# Refining a minibinder against an E. coli adhesin regulator

The surface this binder covers has two parts: an exposed, phenylalanine-rich strand that runs into a loop, and a helical face carrying several arginines. It belongs to an Escherichia coli protein of the adhesin biosynthesis transcription regulatory family. The binder, a 94-residue minibinder, pairs its first strand with the target's strand and lays its third helix across both parts. Every structure and binding effect described here is computed, not measured.

Target sequence: MDPQEDFFFFGKSKPYSPVPGSMRDIHFSLLIEISSLHSEKVIMALRGFLVDGYTRKEVCERYSVSPGYFSMALRKLRRTEQAVLQLIPYYVRNREYGSGNLNA

Starting binder sequence: MPIIIEAELSENQIRIIKSILKKYKLKGVEIEKKKEGNKYYLVVTLESVENLEKLIKLLDKIEEEEELSEEEQTAMDDLMQILEEALDEIKAQQ

Backbone model:
Amino acid sequence: MDPQEDFFFFGKSKPYSPVPGSMRDIHFSLLIEISSLHSEKVIMALRGFLVDGYTRKEVCERYSVSPGYFSMALRKLRRTEQAVLQLIPYYVRNREYGSGNLNA
Amino acid sequence: MPIIIEAELSENQIRIIKSILKKYKLKGVEIEKKKEGNKYYLVVTLESVENLEKLIKLLDKIEEEEELSEEEQTAMDDLMQILEEALDEIKAQQ
């Protein structure tokens, strides 16, 4: 009998939303390369938003991407980034340089 | 095991989320607004991890199939991030 099976509780601060133009182009290109995203139209829309600083509405209209599909693609790219961040300790494991933020 | 997720969101985002999800008959999921001082919280209560996974899949389907306004899409993105983070934390405890 497990006495700690009452419930899971999660308190979450407000999610961070991406700021238009907040990502450098090389950073974006690397994330796309390792992501599951293949649609050229949605990739151009994401670049317009994250790198070039256009609004979500502007890029969806410009590249003919539905707002819902854009949101799904952005979420997939953010999940790719999270996976990369989780991999970092495995590439610097024999040095402590830069590990403090990832090992908290 | 039941799951309770409390996430700080704007009152407007909480209203939008509740409005979108009211169109669907959710099983094992309760969604409420909580005010504490000058802050507002979305409170999601789920009966199980399976219900959390089903809710995430439903939200994916909504974003894929529904024509959502810019405000609605932003609120749904924030909700999805909150739910996915909670699911990741549950799986990390296994």

Each design makes one or more replacements in the baseline, the best binder so far, and is compared with it.

## Design 1: A7V

Binder A7, in the first strand, only grazes target K12. With valine here, predicted affinity rises, and A7V enters the baseline.

V7 packs against target P15, and the backbones of binder E6 and E8 now hydrogen-bond to target S13. Valine suits strands and offers more nonpolar surface, which probably outweighs the loss of salt bridges from binder E85 and E89 to target K12.

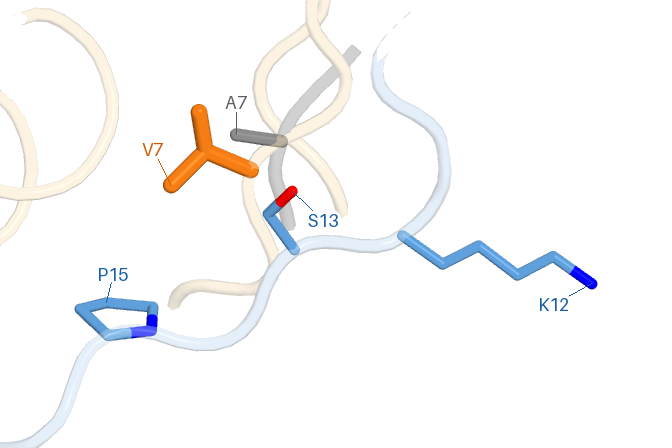
A7V beside target K12, S13 and P15, with the old side chain in gray, the new one in orange and target residues in blue. These views use one predicted model apiece and draw its polar contacts as dashes; the description keeps to bonds found in a majority of the models.

## Design 2: I3V

Binder I3, in the same strand, rests on target F8 and F10. Shortening it to valine leaves predicted affinity about level, and the baseline stands.

V3 touches both rings, so the extra carbon of isoleucine seems dispensable.

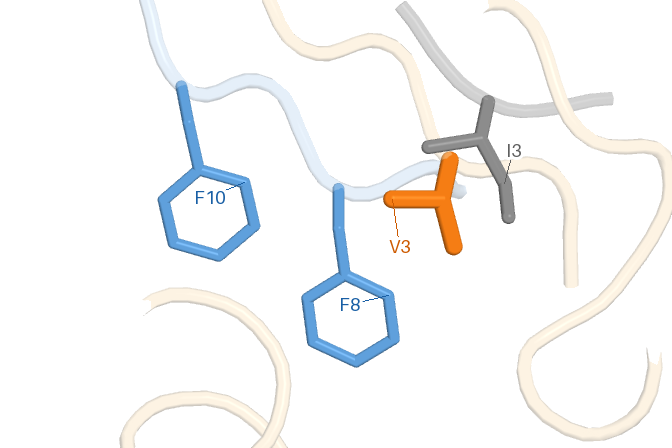
I3V with target F8 and F10.

## Design 3: E8R, E63D, A86E and I90P

Binder E8 pairs with the backbone of target S13 and touches K14, while binder E63, in the second helix, forms a salt bridge with target R75. In the third helix, A86 lies on target F10, and I90 on target F8 and F10. Together, these replacements are expected to reduce affinity sharply and are discarded.

The model finds no reliable pose. A charge against an aromatic ring and a proline in a helix are plausible causes, but neither is tested alone.

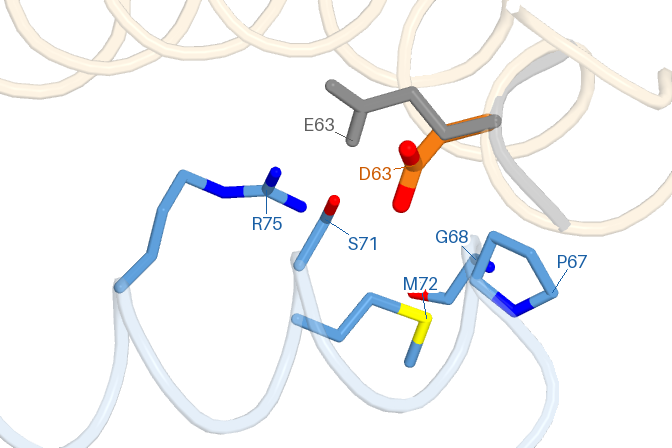
E63D near target S71, M72 and R75, with the variant laid onto the earlier design's pose.

## Design 4: E84P

Binder E84, in the third helix, makes a salt bridge with target R75. The proline variant is less likely to bind, by the model, and is dropped.

Its placement on the target is uncertain. Proline removes the charge and lacks the amide hydrogen that a helix uses, and either could matter.

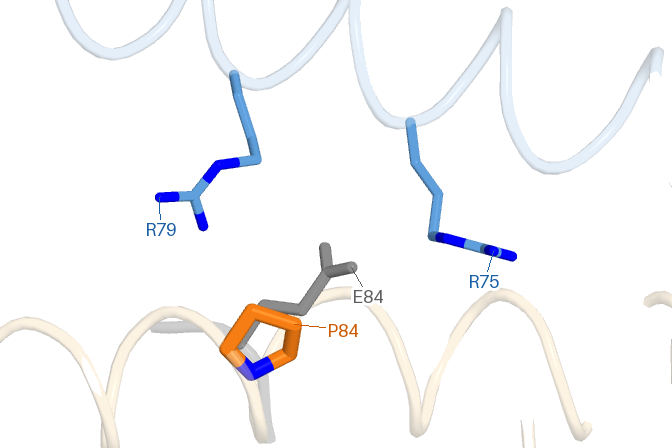
E84P with target R75 and R79.

## Design 5: I3R, L9Y, Y41P and Q81S

Binder I3 contacts target F8 and F10, loop residue L9 brushes target P15, and Y41, in the third strand, rests on target K12. Binder Q81, in the third helix, packs on target P15 and Y16 and hydrogen-bonds to the Y16 backbone. Predicted affinity falls steeply, so the set is rejected.

No dependable complex emerges. Proline may disrupt the binder's sheet and arginine may suit the aromatic patch poorly, though their effects cannot be separated.

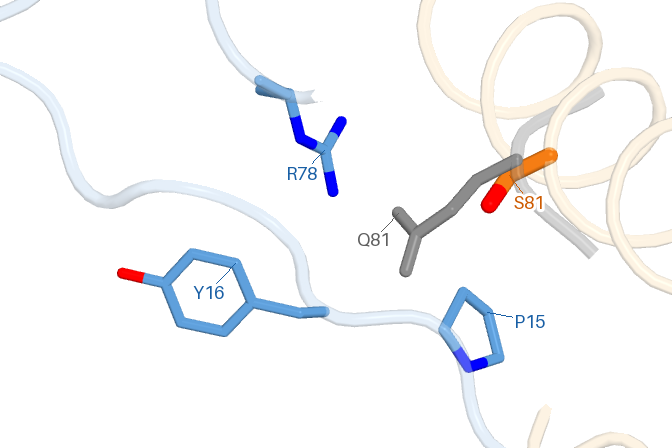
Q81S near target P15, Y16 and R78, with the variant laid onto the earlier design's pose.

## Design 6: E70P

Binder E70, early in the third helix, leans on target R56 and hydrogen-bonds to its backbone. Proline is expected to reduce affinity and is not kept.

P70 makes no lasting contact, and binder D78 loses its hydrogen bond to target S17. The lack of a hydrogen-bonding side chain at position 70 probably loosens this end of the helix.

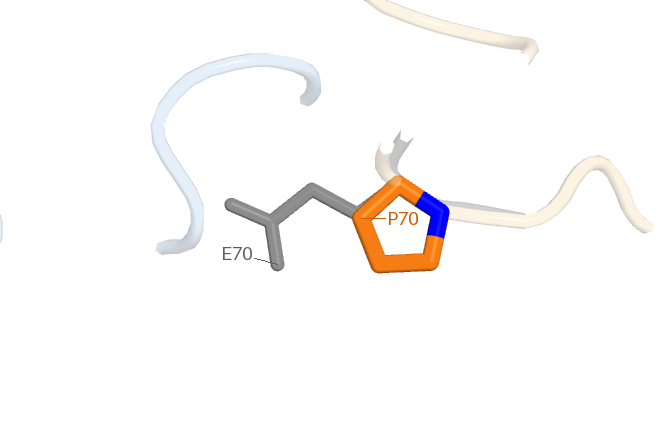
E70P, with the old binder laid onto the new pose and no target residue close enough to draw.

## Design 7: E6M, E70Q, Q73T and M80Y

Binder E6 touches target F9 and G11 and pairs with the backbone of F10, K12 and S13. Along the third helix, E70 holds target R56, Q73 contacts target P67 and S71, and M80 lies on target R75. By the model, this variant is far less likely to bind, and it is set aside.

Its pose is too uncertain to interpret. Both parts of the interface change at once, so no single cause can be assigned.

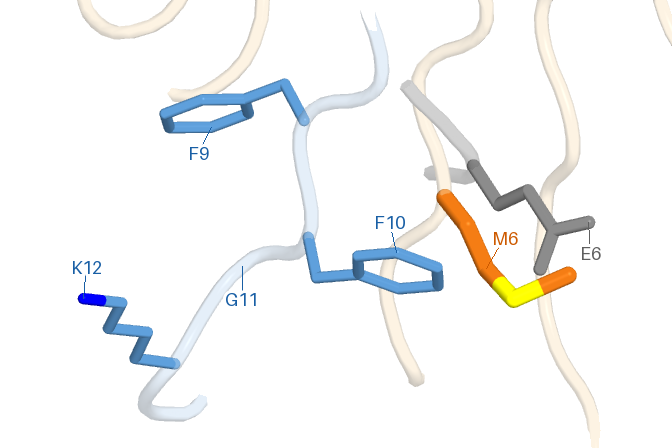
E6M with target F9, F10, G11 and K12.

## Design 8: Q73M

Binder Q73 packs on target P67 and hydrogen-bonds to target S71. Methionine is expected to enhance affinity, and Q73M joins the baseline.

M73 gives up the hydrogen bond but reaches both target P67 and R56. An arginine has a nonpolar stem beneath its charged tip, and a long, flexible methionine seems well suited to bridging such a residue and a proline ring.

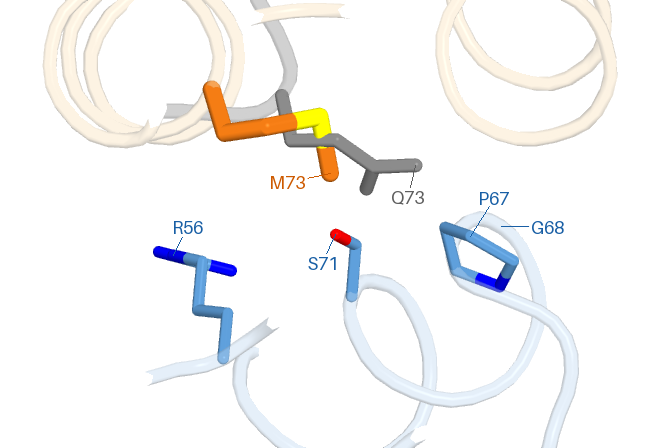
Q73M among target R56, P67, G68 and S71.

## Design 9: E70S

Binder E70 still packs on target R56 and bonds to its backbone. With serine, predicted affinity falls, and the baseline is unchanged.

S70 scarcely reaches target R56. Serine can form hydrogen bonds, but it is uncharged and probably too short to make this one.

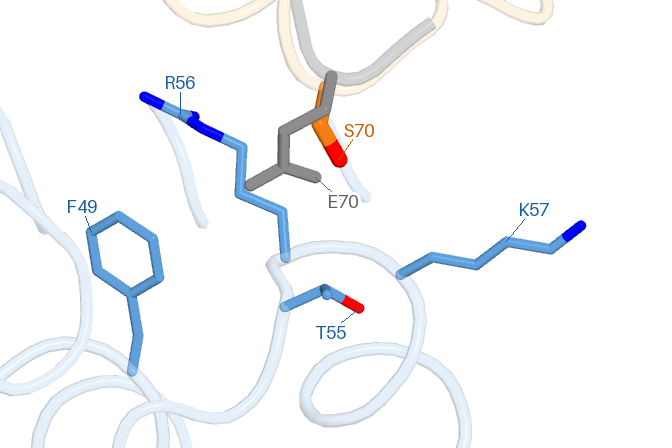
E70S near target T55, R56 and K57.

## Design 10: P2A, I5V, M80V and E84R

Near the binder's N-terminus, P2 touches target F7 and pairs with F8, and I5 rests on target F10. Binder M80 and E84 both lie on target R75, with E84 forming salt bridges to R75 and R79. The combination is less likely to bind, by the model, and is not retained.

A2 pairs with the backbone of target D6 and F8, and V5 keeps target F10, but V80 and R84 lose steady contact. Repulsion between R84 and the target's arginines is a reasonable suspect, though it is not isolated.

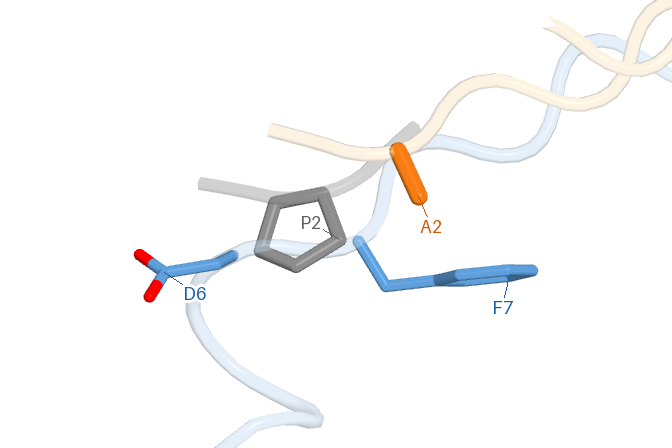
P2A with target D6 and F7.

## Design 11: I3V, E67D, E70D and E85I

In this baseline, binder I3 touches target F8, and E67, in the loop before the third helix, has no stable partner. Binder E70 holds target R56, and E85, farther along that helix, lies on target F10. Predicted affinity rises, and all four replacements are carried forward.

V3 keeps target F8. D67 forms a salt bridge with target K57, D70 hydrogen-bonds to the backbone of both target R56 and K57, and I85 packs on target F10 and R79. Binder T74 also gains a hydrogen bond to target R56. The shorter acids may fit this site more closely, and isoleucine suits an aromatic neighbor, but the credit belongs to the group.

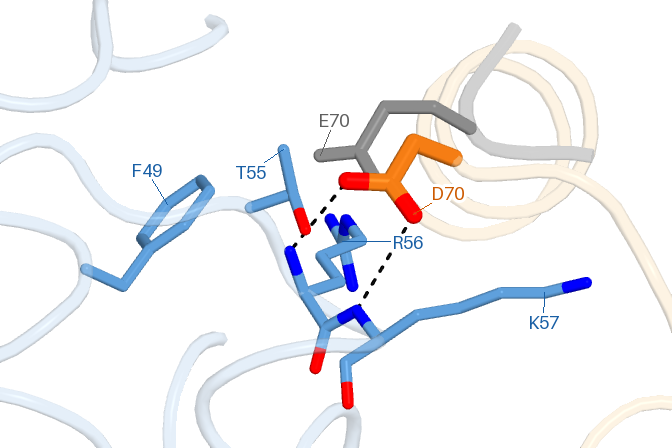
E70D near target T55, R56 and K57.

## Design 12: M73E

Binder M73 spans target R56 and P67. Glutamate here is expected to reduce affinity, so methionine stays.

E73 packs on target R56 and forms a salt bridge with it, but loses P67. The new charge pair apparently does not make up for the nonpolar packing.

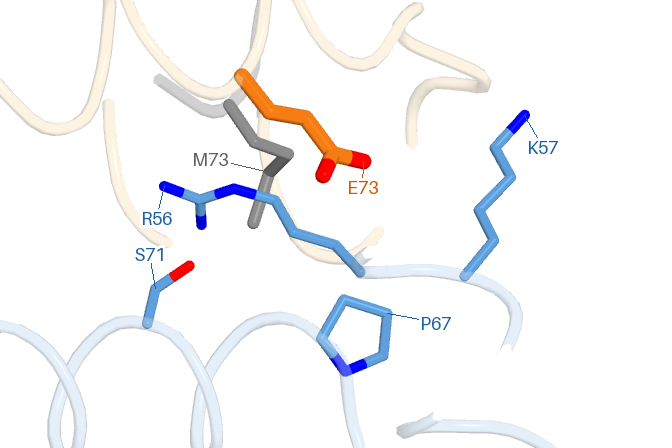
M73E among target R56, K57, P67 and S71.

## Design 13: T74I

Binder T74, in the third helix, hydrogen-bonds to target R56. Isoleucine brings a large fall in predicted affinity and is rejected.

I74 only skims target S17 and R56, and binder D70 loses its hold on target R56 and K57. The threonine hydroxyl likely supports a polar network that a bulkier hydrocarbon cannot maintain.

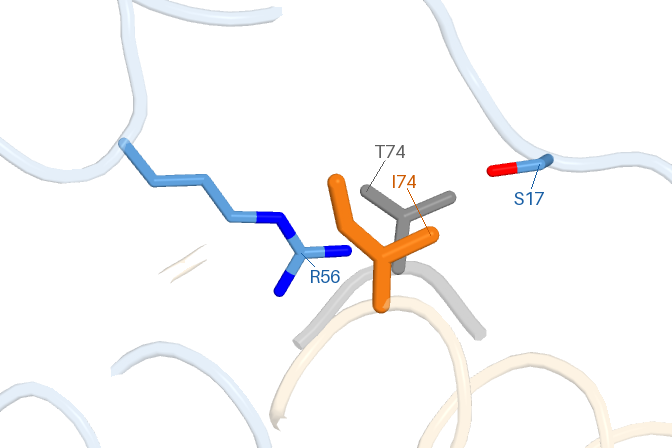
T74I with target S17 and R56.

## Design 14: M73L

The baseline's M73 lies against target R56 and P67. The leucine variant is much less likely to bind, by the model, and is discarded.

L73 keeps target P67 but not R56. Binder D70 also lets go of target R56, and binder I85 of target R79. Hydrophobicity alone seems insufficient, as the shorter, branched leucine does not span both partners.

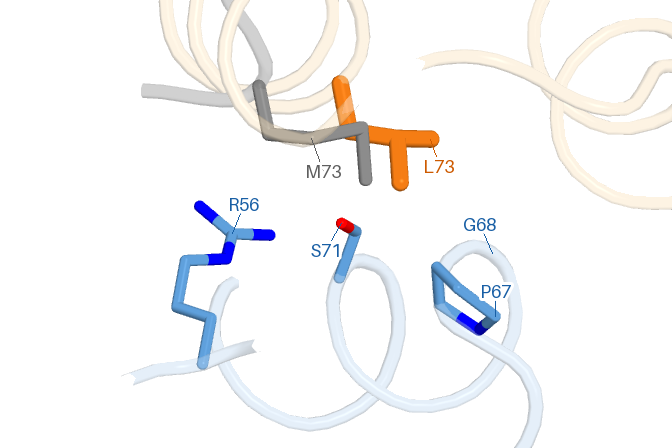
M73L among target R56, P67, G68 and S71.

## Design 15: I4Y, D67V, I82L and D88Y

Binder I4 packs on target F7 and F9 within the strand pairing, and D67 forms a salt bridge with target K57. In the third helix, I82 touches target F10, S13 and P15, and D88 pairs its charge with target R79. Predicted affinity falls sharply, and none of these replacements is kept.

Y4 preserves the strand contacts, but V67 has no steady partner, L82 loses target F10, and Y88 merely packs on target R79. The lost salt bridges and weaker cover of F10 may all contribute.

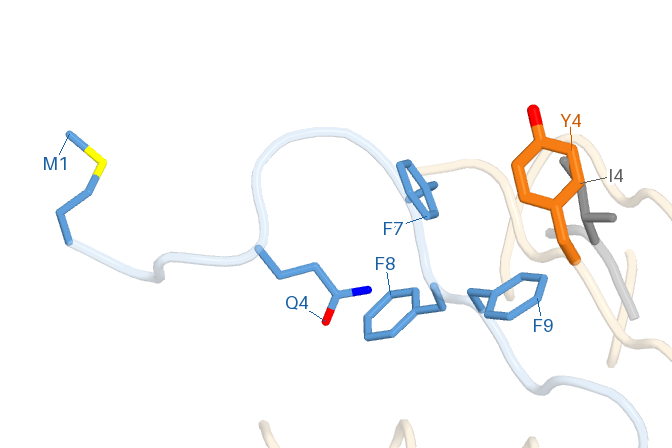
I4Y near target F7, F8 and F9.

## Design 16: E8L, Y41F, E64R and Q93I

Binder E8 contacts target S13 and K14, and Y41 rests on target K12. Binder E64, in the second helix, hydrogen-bonds to target S66 and the G68 backbone, while Q93, near the C-terminus, touches target F8. The set is expected to reduce affinity, and the baseline holds.

L8, F41 and I93 keep their predecessors' contacts, whereas R64 hardly meets target G68, and binder L9 leaves target P15. The lost hydrogen bonds at position 64 are a plausible but unproven cause.

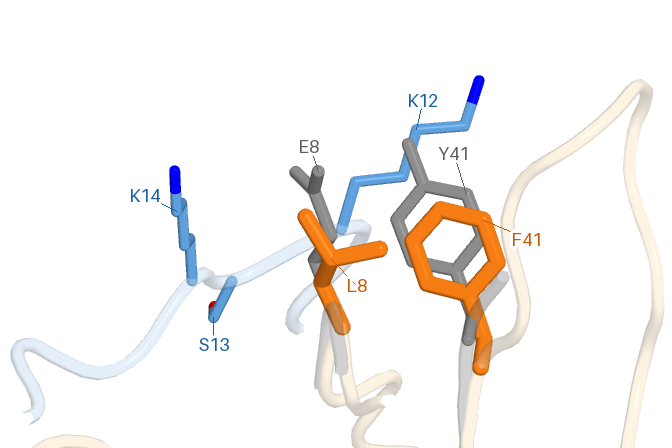
E8L and Y41F with target K12, S13 and K14.

## Design 17: E63Q

Binder E63 forms a salt bridge with target R75. With glutamine, the design is more likely to bind, by the model, and it becomes the baseline.

Q63 hydrogen-bonds to both target S71 and R75. An amide can donate as well as accept hydrogen bonds, and it may ease charge crowding, since binder D60, D77 and E84 also surround target R75.

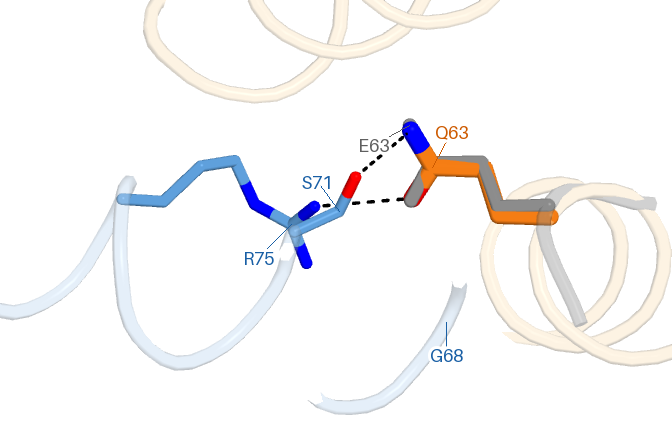
E63Q with target G68, S71 and R75.

## The resulting binder

The best design overall comes from design 17 and carries I3V, A7V, E63Q, E67D, E70D, Q73M and E85I. Its interface is modelled with confidence, and its predicted affinity is far above that of the starting binder.

Final binder sequence: MPVIIEVELSENQIRIIKSILKKYKLKGVEIEKKKEGNKYYLVVTLESVENLEKLIKLLDKIQEEEDLSDEEMTAMDDLMQILEIALDEIKAQQ

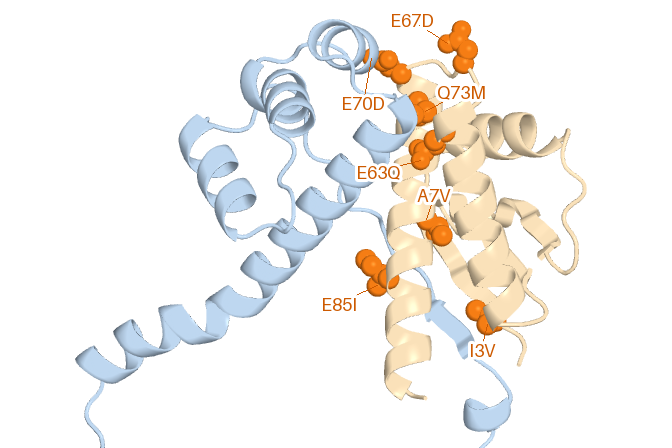
The whole final complex, with the target in pale blue, the binder in pale orange and side chains that differ from the start as orange spheres.

## What the predictions favor on this target

Along the target's strand and loop, the predictions favor backbone pairing from F8 to S13, backed by nonpolar side chains. Binder positions 3 to 5, 82, 85, 86 and 90 cover the target's phenylalanines, and valine at 7 reaches target P15. Position 3 accepts either valine or isoleucine.

Around target R56, they favor a binder acid at 70, a small hydrogen-bonding threonine at 74, and methionine at 73, which also reaches target P67. Binder D67 adds a salt bridge to target K57. Acids at binder positions 60, 77, 78, 84 and 88 meet target R75, R78 and R79, yet more salt bridges are not always better: glutamine at 63 and methionine at 73 each outperform glutamate in the model.

The predictions argue against proline at binder position 70 or 84, serine at 70, leucine at 73 and isoleucine at 74. Adding arginines near this positively charged surface also looks unfavorable, though that evidence comes only from combined replacements.